The target is a bacterial tRNA-binding protein, possibly a single domain of it.

Target sequence: MRVGTVLSADRNPIARKPAFVLKIDLGPSLGVRTSSAQLVARHDVADLVGRQVICVVNFPAKHVAGVRSEVLVLAATPSETEAVVIRPDQVVPNGVRIA

Starting minibinder: QNASVRLRGRRVRLRFEGRVEEFEFPNEAGAAFGATVARGFARYYLDPDLDHPPTRADIERPLRALREEMREVRRIFQ

Folding the sequences together gives this model.
């Protein structure tokens, strides 16, 4: 797992479940990666852009609603329809390992 | 089509596309974090907007990657 910073968040109009397409800076080694993430219930664009998140980077990519999703944004799930991103308590360099 | 994640003590059980995966952790904090990873995995691969719905043949590579990630979680929480 690695820390990244959300560079952009855009709604995917094709997706049946509300989702953002995120571009995430995972540092110089991993670069910018894409995630399709169902975060719309508890997050908006203004709150996500510039935020650090924790990403699982070793899962095979999936194709969803016309988007290749490369990383999983880790989230707490208070209910079946809600997901809240997890982040470091302080700002750390992008690409830092969770270990 | 369904998935479930059960957390009991130091153990996490994932049911996913007809498969059962069990993970044991050094302590309850590790298991709680492992359960969060397993729930994320299930939400990631059981998305109704997937261009290709998952099959038993399509899930082995994701499940192997999940097992690798769970080994890392176990190491973190030693």
């Amino acid at each position: 797992m690695r820390v990244g910073t959300v560079l952009s968040a855009d709604r995917n109009p094709i997706a049946r479940k509300p989702a953002f397409v995120l571009k995430i800076d995972l540092g110089p080694s991993l670069g910018v990666r894409t995630s399709s993430a169902q975060l719309v219930a508890r997050h908006d664009v203004a709150d996500l852009v510039g935020r650090q998140v924790i990403c699982v980077v070793n899962f095979p990519a999936k194709h969803v609603a016309g988007v290749r999703s490369e990383v999983l944004v880790l989230a707490a799930t208070p209910s079946e329809t809600e997901a809240v991103v997890i982040r470091p308590d302080q700002v750390v360099p992008n690409g830092v390992r969770i270990a | 089509q369904n998935a479930s994640v059960r957390l009991r003590g130091r153990r996490v059980r994932l049911r996913f596309e007809g498969r059962v995966e069990e993970f044991e952790f050094p302590n309850e904090a590790g298991a709680a974090f492992g359960a969060t990873v397993a729930r994320g995995f299930a939400r990631y691969y059981l998305d109704p907007d997937l261009d290709h719905p998952p099959t038993r043949a399509d899930i082995e590579r994701p499940l192997r990657a999940l097992r690798e990630e769970m080994r890392e979680v176990r190491r973190i929480f030693q």

All structures, and every gain, loss or lack of change described here, are computed estimates rather than measurements.

F41R, in the binder's first helix, greatly reduced predicted binding compared with the starting design. F41 had rested against target F59, whereas the arginine design could not be placed reliably on the target. A charged side chain was probably a poor partner for that aromatic ring. The starting design remained the baseline.

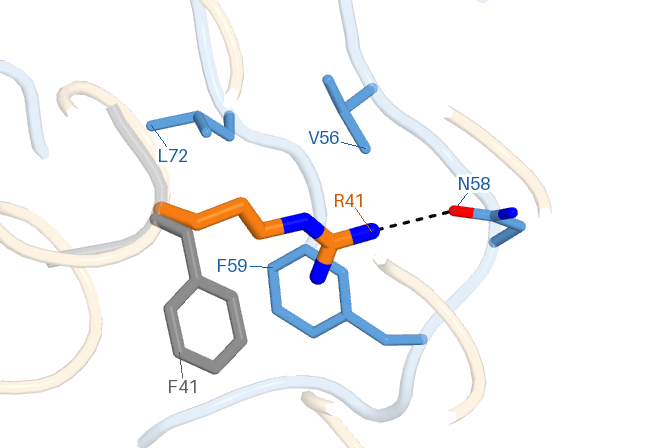
F41R near target V56, N58, F59 and L72, with the old side chain gray, the new one orange and target residues blue. The close-ups each come from a single predicted structure, whose polar contacts are dashed; the description keeps to bonds found in a majority of the models.

G40N, in the same helix, strengthened the modelled interaction. The glycine had only grazed target L72. Asparagine lay against target L72 and L74 and hydrogen-bonded to the backbone of A75, apparently filling empty space while supplying a polar partner for the main chain. Elsewhere, binder D51 gained a hydrogen bond to the target's G66 backbone, and binder T36 left L74. This design became the baseline.

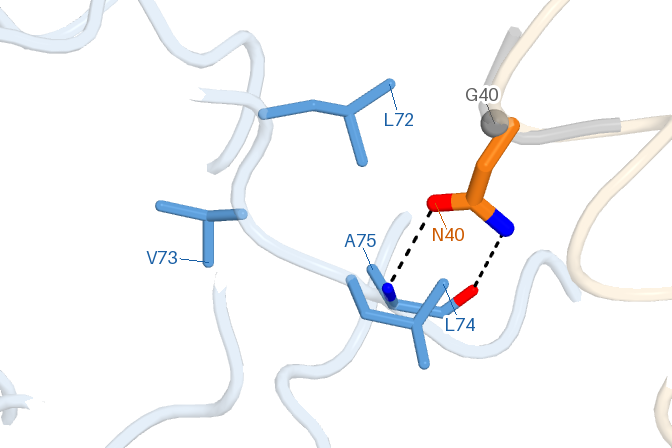
G40N beside target L72, V73, L74 and A75.

N40Q weakened the modelled interaction, and asparagine was kept. Glutamine still met target L72 and L74 and bonded to the A75 backbone, so the contacts did not explain the decline. The longer, more flexible side chain may have been costlier to hold in place.

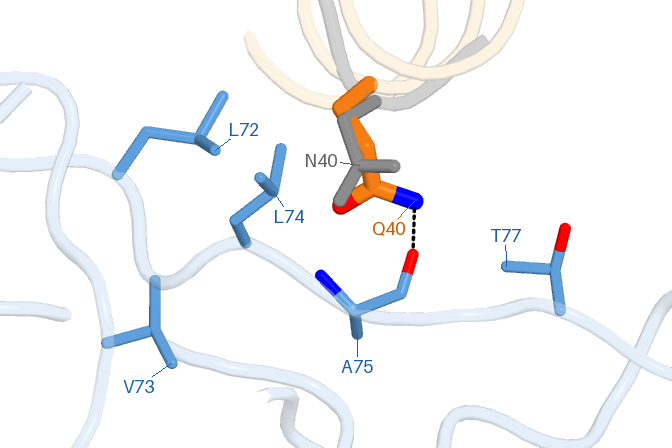
N40Q with target L72 to A75 and T77.

With P62G, in the binder's second helix, predicted binding was essentially unchanged. The proline had leaned on target P60, which glycine hardly reached, while binder Y44 gained contact with target F59 and lost a hydrogen bond to S69. The proline ring seemed dispensable, but the baseline stayed as it was.

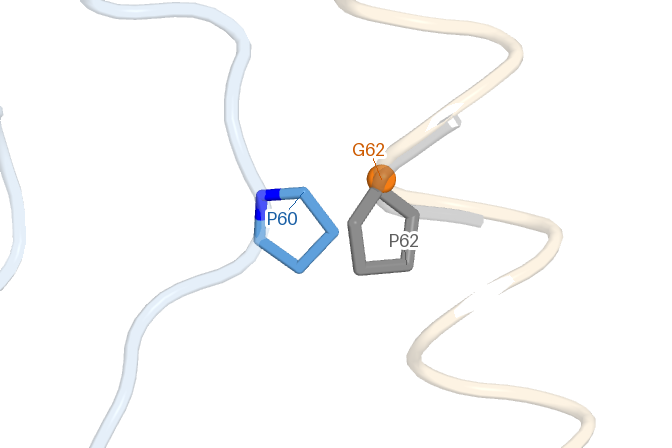
P62G opposite target P60.

F33V was predicted to be damaging. In the first helix, F33 had covered target M1 and L74, whereas valine made no lasting contact. Although also hydrophobic, it was probably too short to reach this nonpolar patch. F33 was retained.

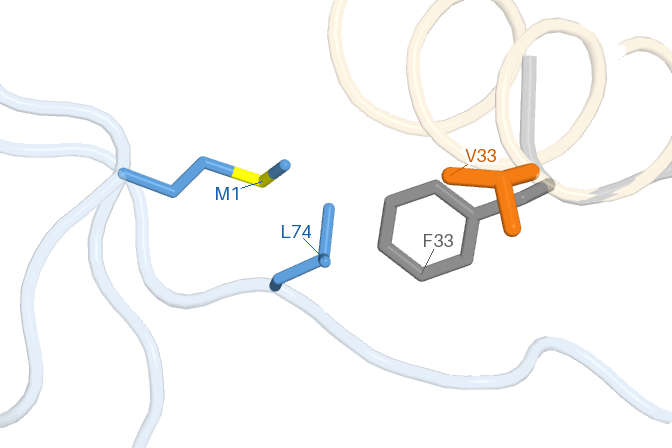
F33V with target M1 and L74.

D51A, in the loop between the binder's helices, was predicted to be tolerated, though it was not adopted. Alanine lost the aspartate's contact with target V64 and its hydrogen bonds to the target backbone at A65 and G66. It still touched target H63 and kept the main-chain hydrogen bond to it, suggesting that the backbone mattered more here than the side chain.

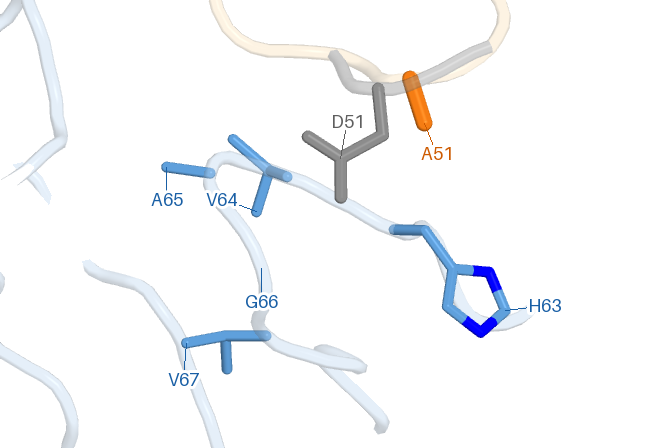
D51A alongside target H63 to V67.

The modelled interface improved with E69M, in the second helix. Glutamate had touched target M1 and V56 and hydrogen-bonded to N58, while methionine kept only the M1 contact. The gain therefore did not come from added contacts, and may have reflected the removal of a charge from largely nonpolar surroundings. M69 joined N40 in the baseline.

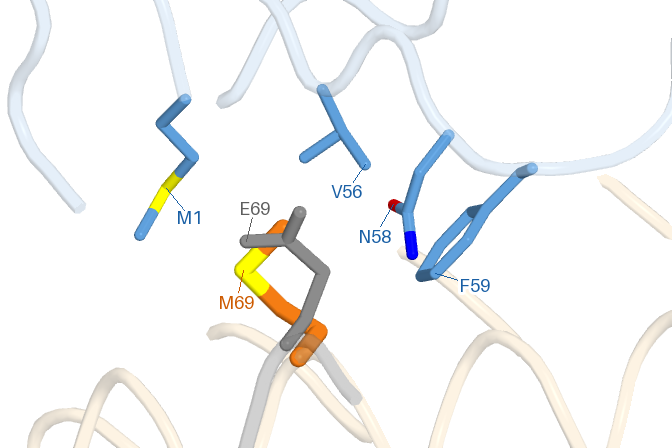
E69M among target M1, V56, N58 and F59.

R43N, in the first helix, left predicted binding about the same and was not carried forward. Arginine had lain against target T77 and hydrogen-bonded to the backbones of Q38 and E80, whereas asparagine only brushed T77. Those bonds apparently added little, perhaps because water could replace them.

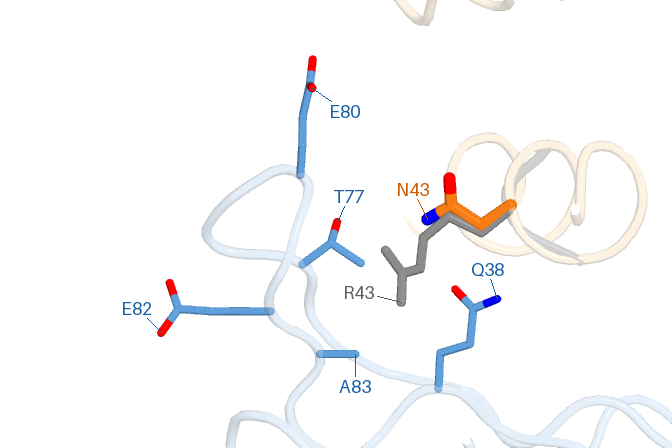
R43N with target Q38, T77, E80, E82 and A83.

N40I made the modelled interaction much weaker. Isoleucine touched target L72 and A75 but gave up the L74 contact and the hydrogen bond to the A75 backbone, and binder Y44 lost contact with target V71. A branched, nonpolar side chain could not supply that bond and may have fitted the space poorly. N40 stayed.

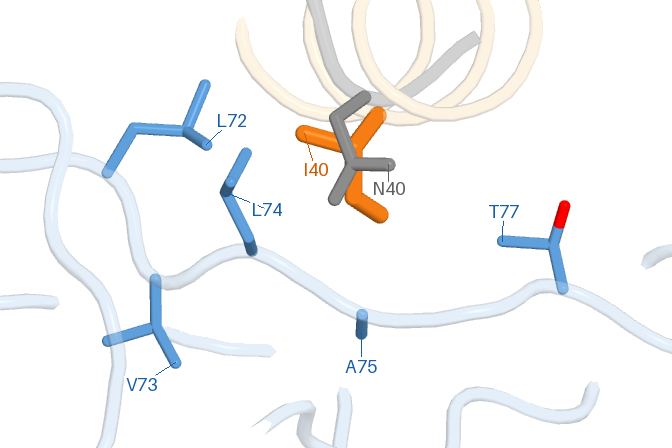
N40I against target L72 to A75 and T77.

Predicted binding was reduced by F41E, which was set aside. Glutamate still touched target F59 and added a salt bridge to K62, but binder Y44 lost its hydrogen bonds to K62 and to the S69 backbone. The new charge pair apparently did not make up for the missing ring and the disturbed tyrosine.

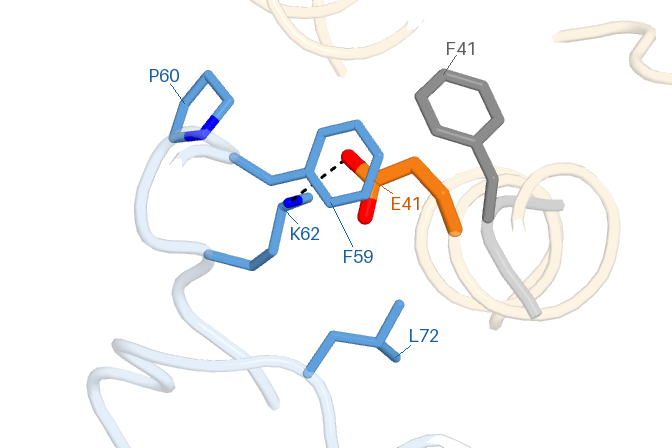
F41E near target F59, P60, K62 and L72.

The modelled interface deteriorated with D47S, in the binder's loop. Aspartate had formed a hydrogen bond with target Q38 and a salt bridge with K62, while serine only skimmed Q38 and V64. Being shorter and uncharged, it probably left the lysine without a good partner. D47 was kept.

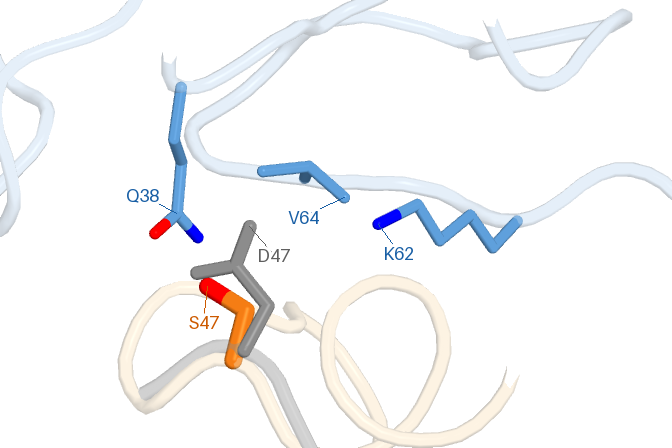
D47S with target Q38, K62 and V64.

F41Y was predicted to be highly damaging. Tyrosine met target F59 just as phenylalanine had, so the contacts offered no explanation. Together with the arginine and glutamate designs, it suggested that this site disfavored polar groups, even an added hydroxyl. F41 remained.

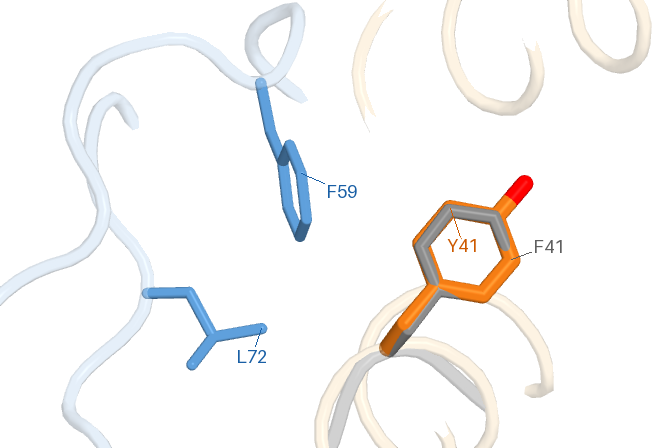
F41Y beside target F59 and L72.

Y44I, in the first helix, reduced predicted binding and was dropped. Tyrosine had nestled among target K62, S69, V71 and L72, bonding to S69 and, through its own backbone, to K62. Isoleucine kept only nonpolar contact with K62 and L72, and the salt bridge from binder D47 to target K62 also disappeared. The site seemed to need both the ring's reach and its hydroxyl.

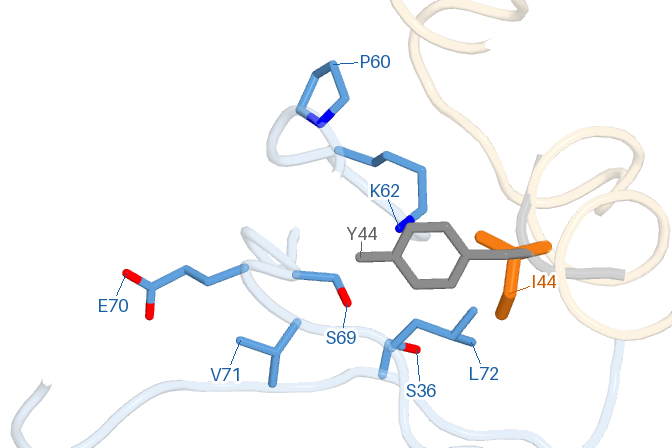
Y44I amid target S36, P60, K62 and S69 to L72.

Predicted binding fell sharply with D49Y, in the loop. Aspartate had touched target A15 and R16, formed a salt bridge with R16, and hydrogen-bonded to the backbones of R16 and K17, while its main chain paired with target A65. Tyrosine merely lay against R16 and K17, and the bond between binder D47 and target K62 was lost too. A bulky neutral ring apparently could not replace a compact carboxylate, so D49 stayed.

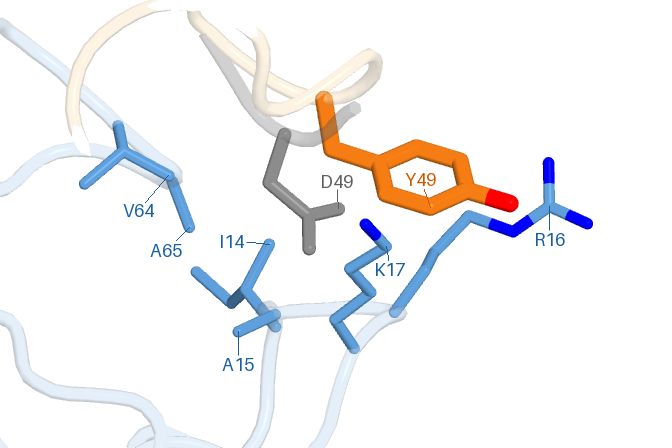
D49Y with target I14 to K17, V64 and A65.

L66D, in the second helix, greatly weakened the modelled interaction and was discarded. Leucine had sat against target F59, but aspartate found no stable partner. Binder F41 also lost F59, and binder F33 and N40 lost target M1 and L72 respectively. A charge here probably unsettled the hydrophobic cluster around F59.

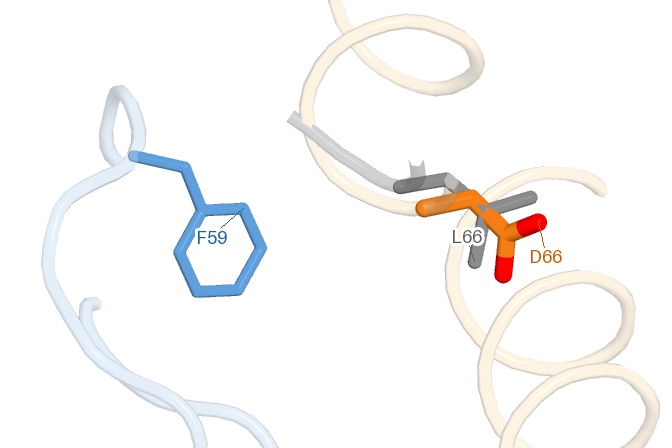
L66D facing target F59.

D49P was predicted to be damaging, leaving the baseline in place. Proline scarcely reached target R16 and lost the aspartate's salt bridge and hydrogen bonds, while the neighboring binder residues D47 and P48 lost their bonds to target K62 and R16 respectively. As with tyrosine, the missing carboxylate was a likely cause, and proline may also have distorted the loop.

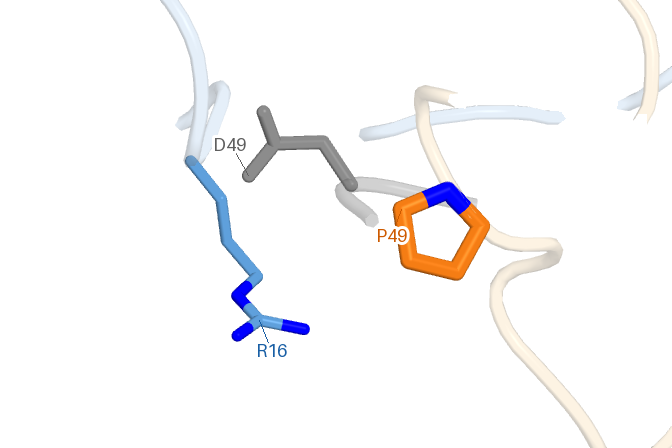
D49P near target R16, with the old binder laid onto the new pose.

The modelled interface deteriorated markedly with A65N, in the binder's second helix. Alanine had fitted against target N58 and F59, with its backbone hydrogen-bonded to N58. Asparagine kept only the F59 contact, and binder Y44 and Y45 lost hydrogen bonds to target S69 and P60 respectively. The larger polar group probably prevented a close approach, and alanine was retained.

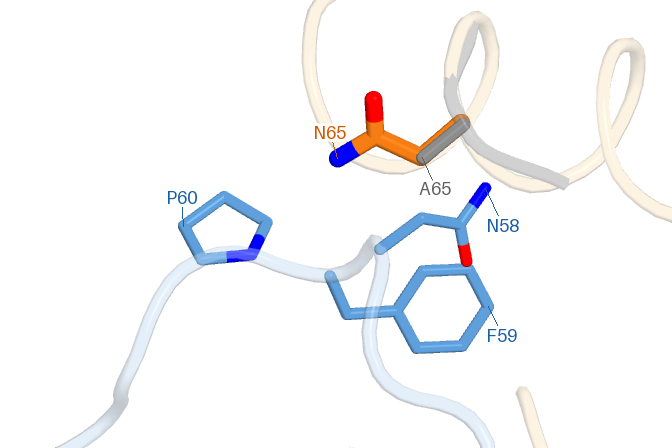
A65N next to target N58, F59 and P60.

N40Q, tried again on the baseline that now carried M69, greatly reduced predicted binding. This time glutamine touched target L72 and A75 but lost both L74 and the A75 backbone bond. Both glutamine designs suggested that an amide had to be of the right length here, and N40 was kept.

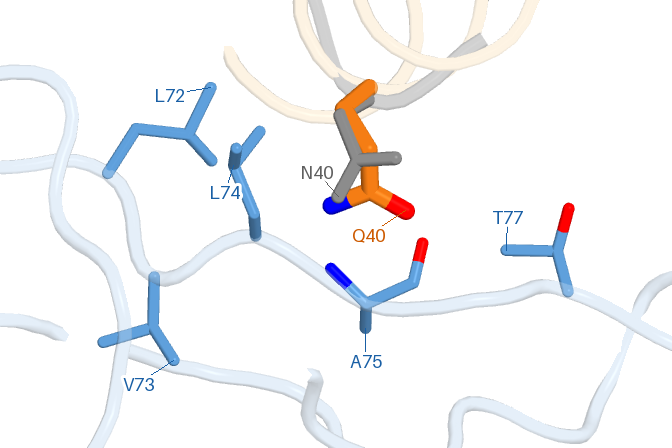
N40Q in the M69 background, with target L72 to A75 and T77.

P62Q made the modelled interaction much stronger and became the baseline. Glutamine hardly touched target P60, where proline had rested, while binder R43 lost its bond to target E80 and binder A65 lost its nonpolar contact with target N58. These contacts did not account for the gain. Removing proline alone was unlikely to be the reason, since glycine had been neutral on an earlier baseline, but glutamine may have supported the helix better than either.

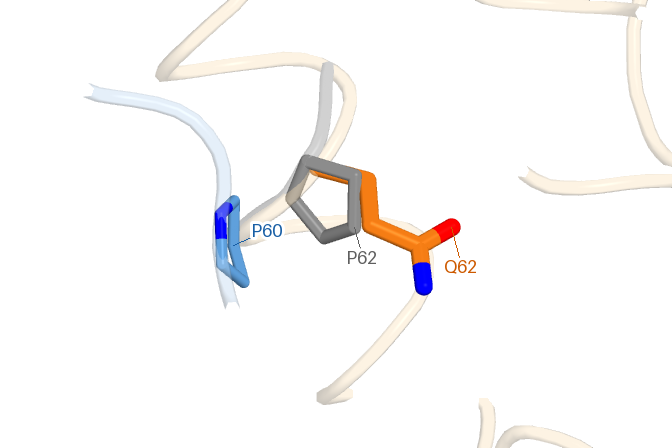
P62Q opposite target P60.

The best design carried G40N, E69M and P62Q. Its predicted binding was greatly improved over the start, and its interface was modelled with confidence.

Final sequence: QNASVRLRGRRVRLRFEGRVEEFEFPNEAGAAFGATVARNFARYYLDPDLDHPPTRADIERQLRALREMMREVRRIFQ

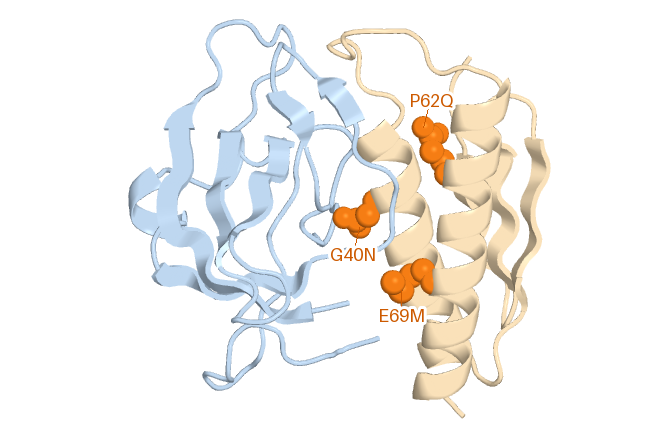
The final complex, with the target pale blue, the binder pale orange and side chains that differ from the start as orange spheres.

The predictions favored nonpolar cover for target F59, M1 and L74, with phenylalanine at binder positions 33 and 41, methionine at 69 and a small alanine at 65. Leucine at 66 was far preferable to aspartate, although it made no direct contact in the final model. The favored polar groups were closely matched to their partners: binder N40 to the target's A75 backbone, Y44 to S69, D47 to Q38 and K62, and D49 to R16 and the backbone around it. Glutamine was preferred at binder position 62, possibly for the helix's sake, while the side chains of binder R43 and D51 mattered little.

The predictions argued against charged or polar replacements at binder positions 41, 65 and 66 around target F59, a longer or branched residue at 40, smaller side chains at 33 and 44, and removal of the negative charge at 47 or 49.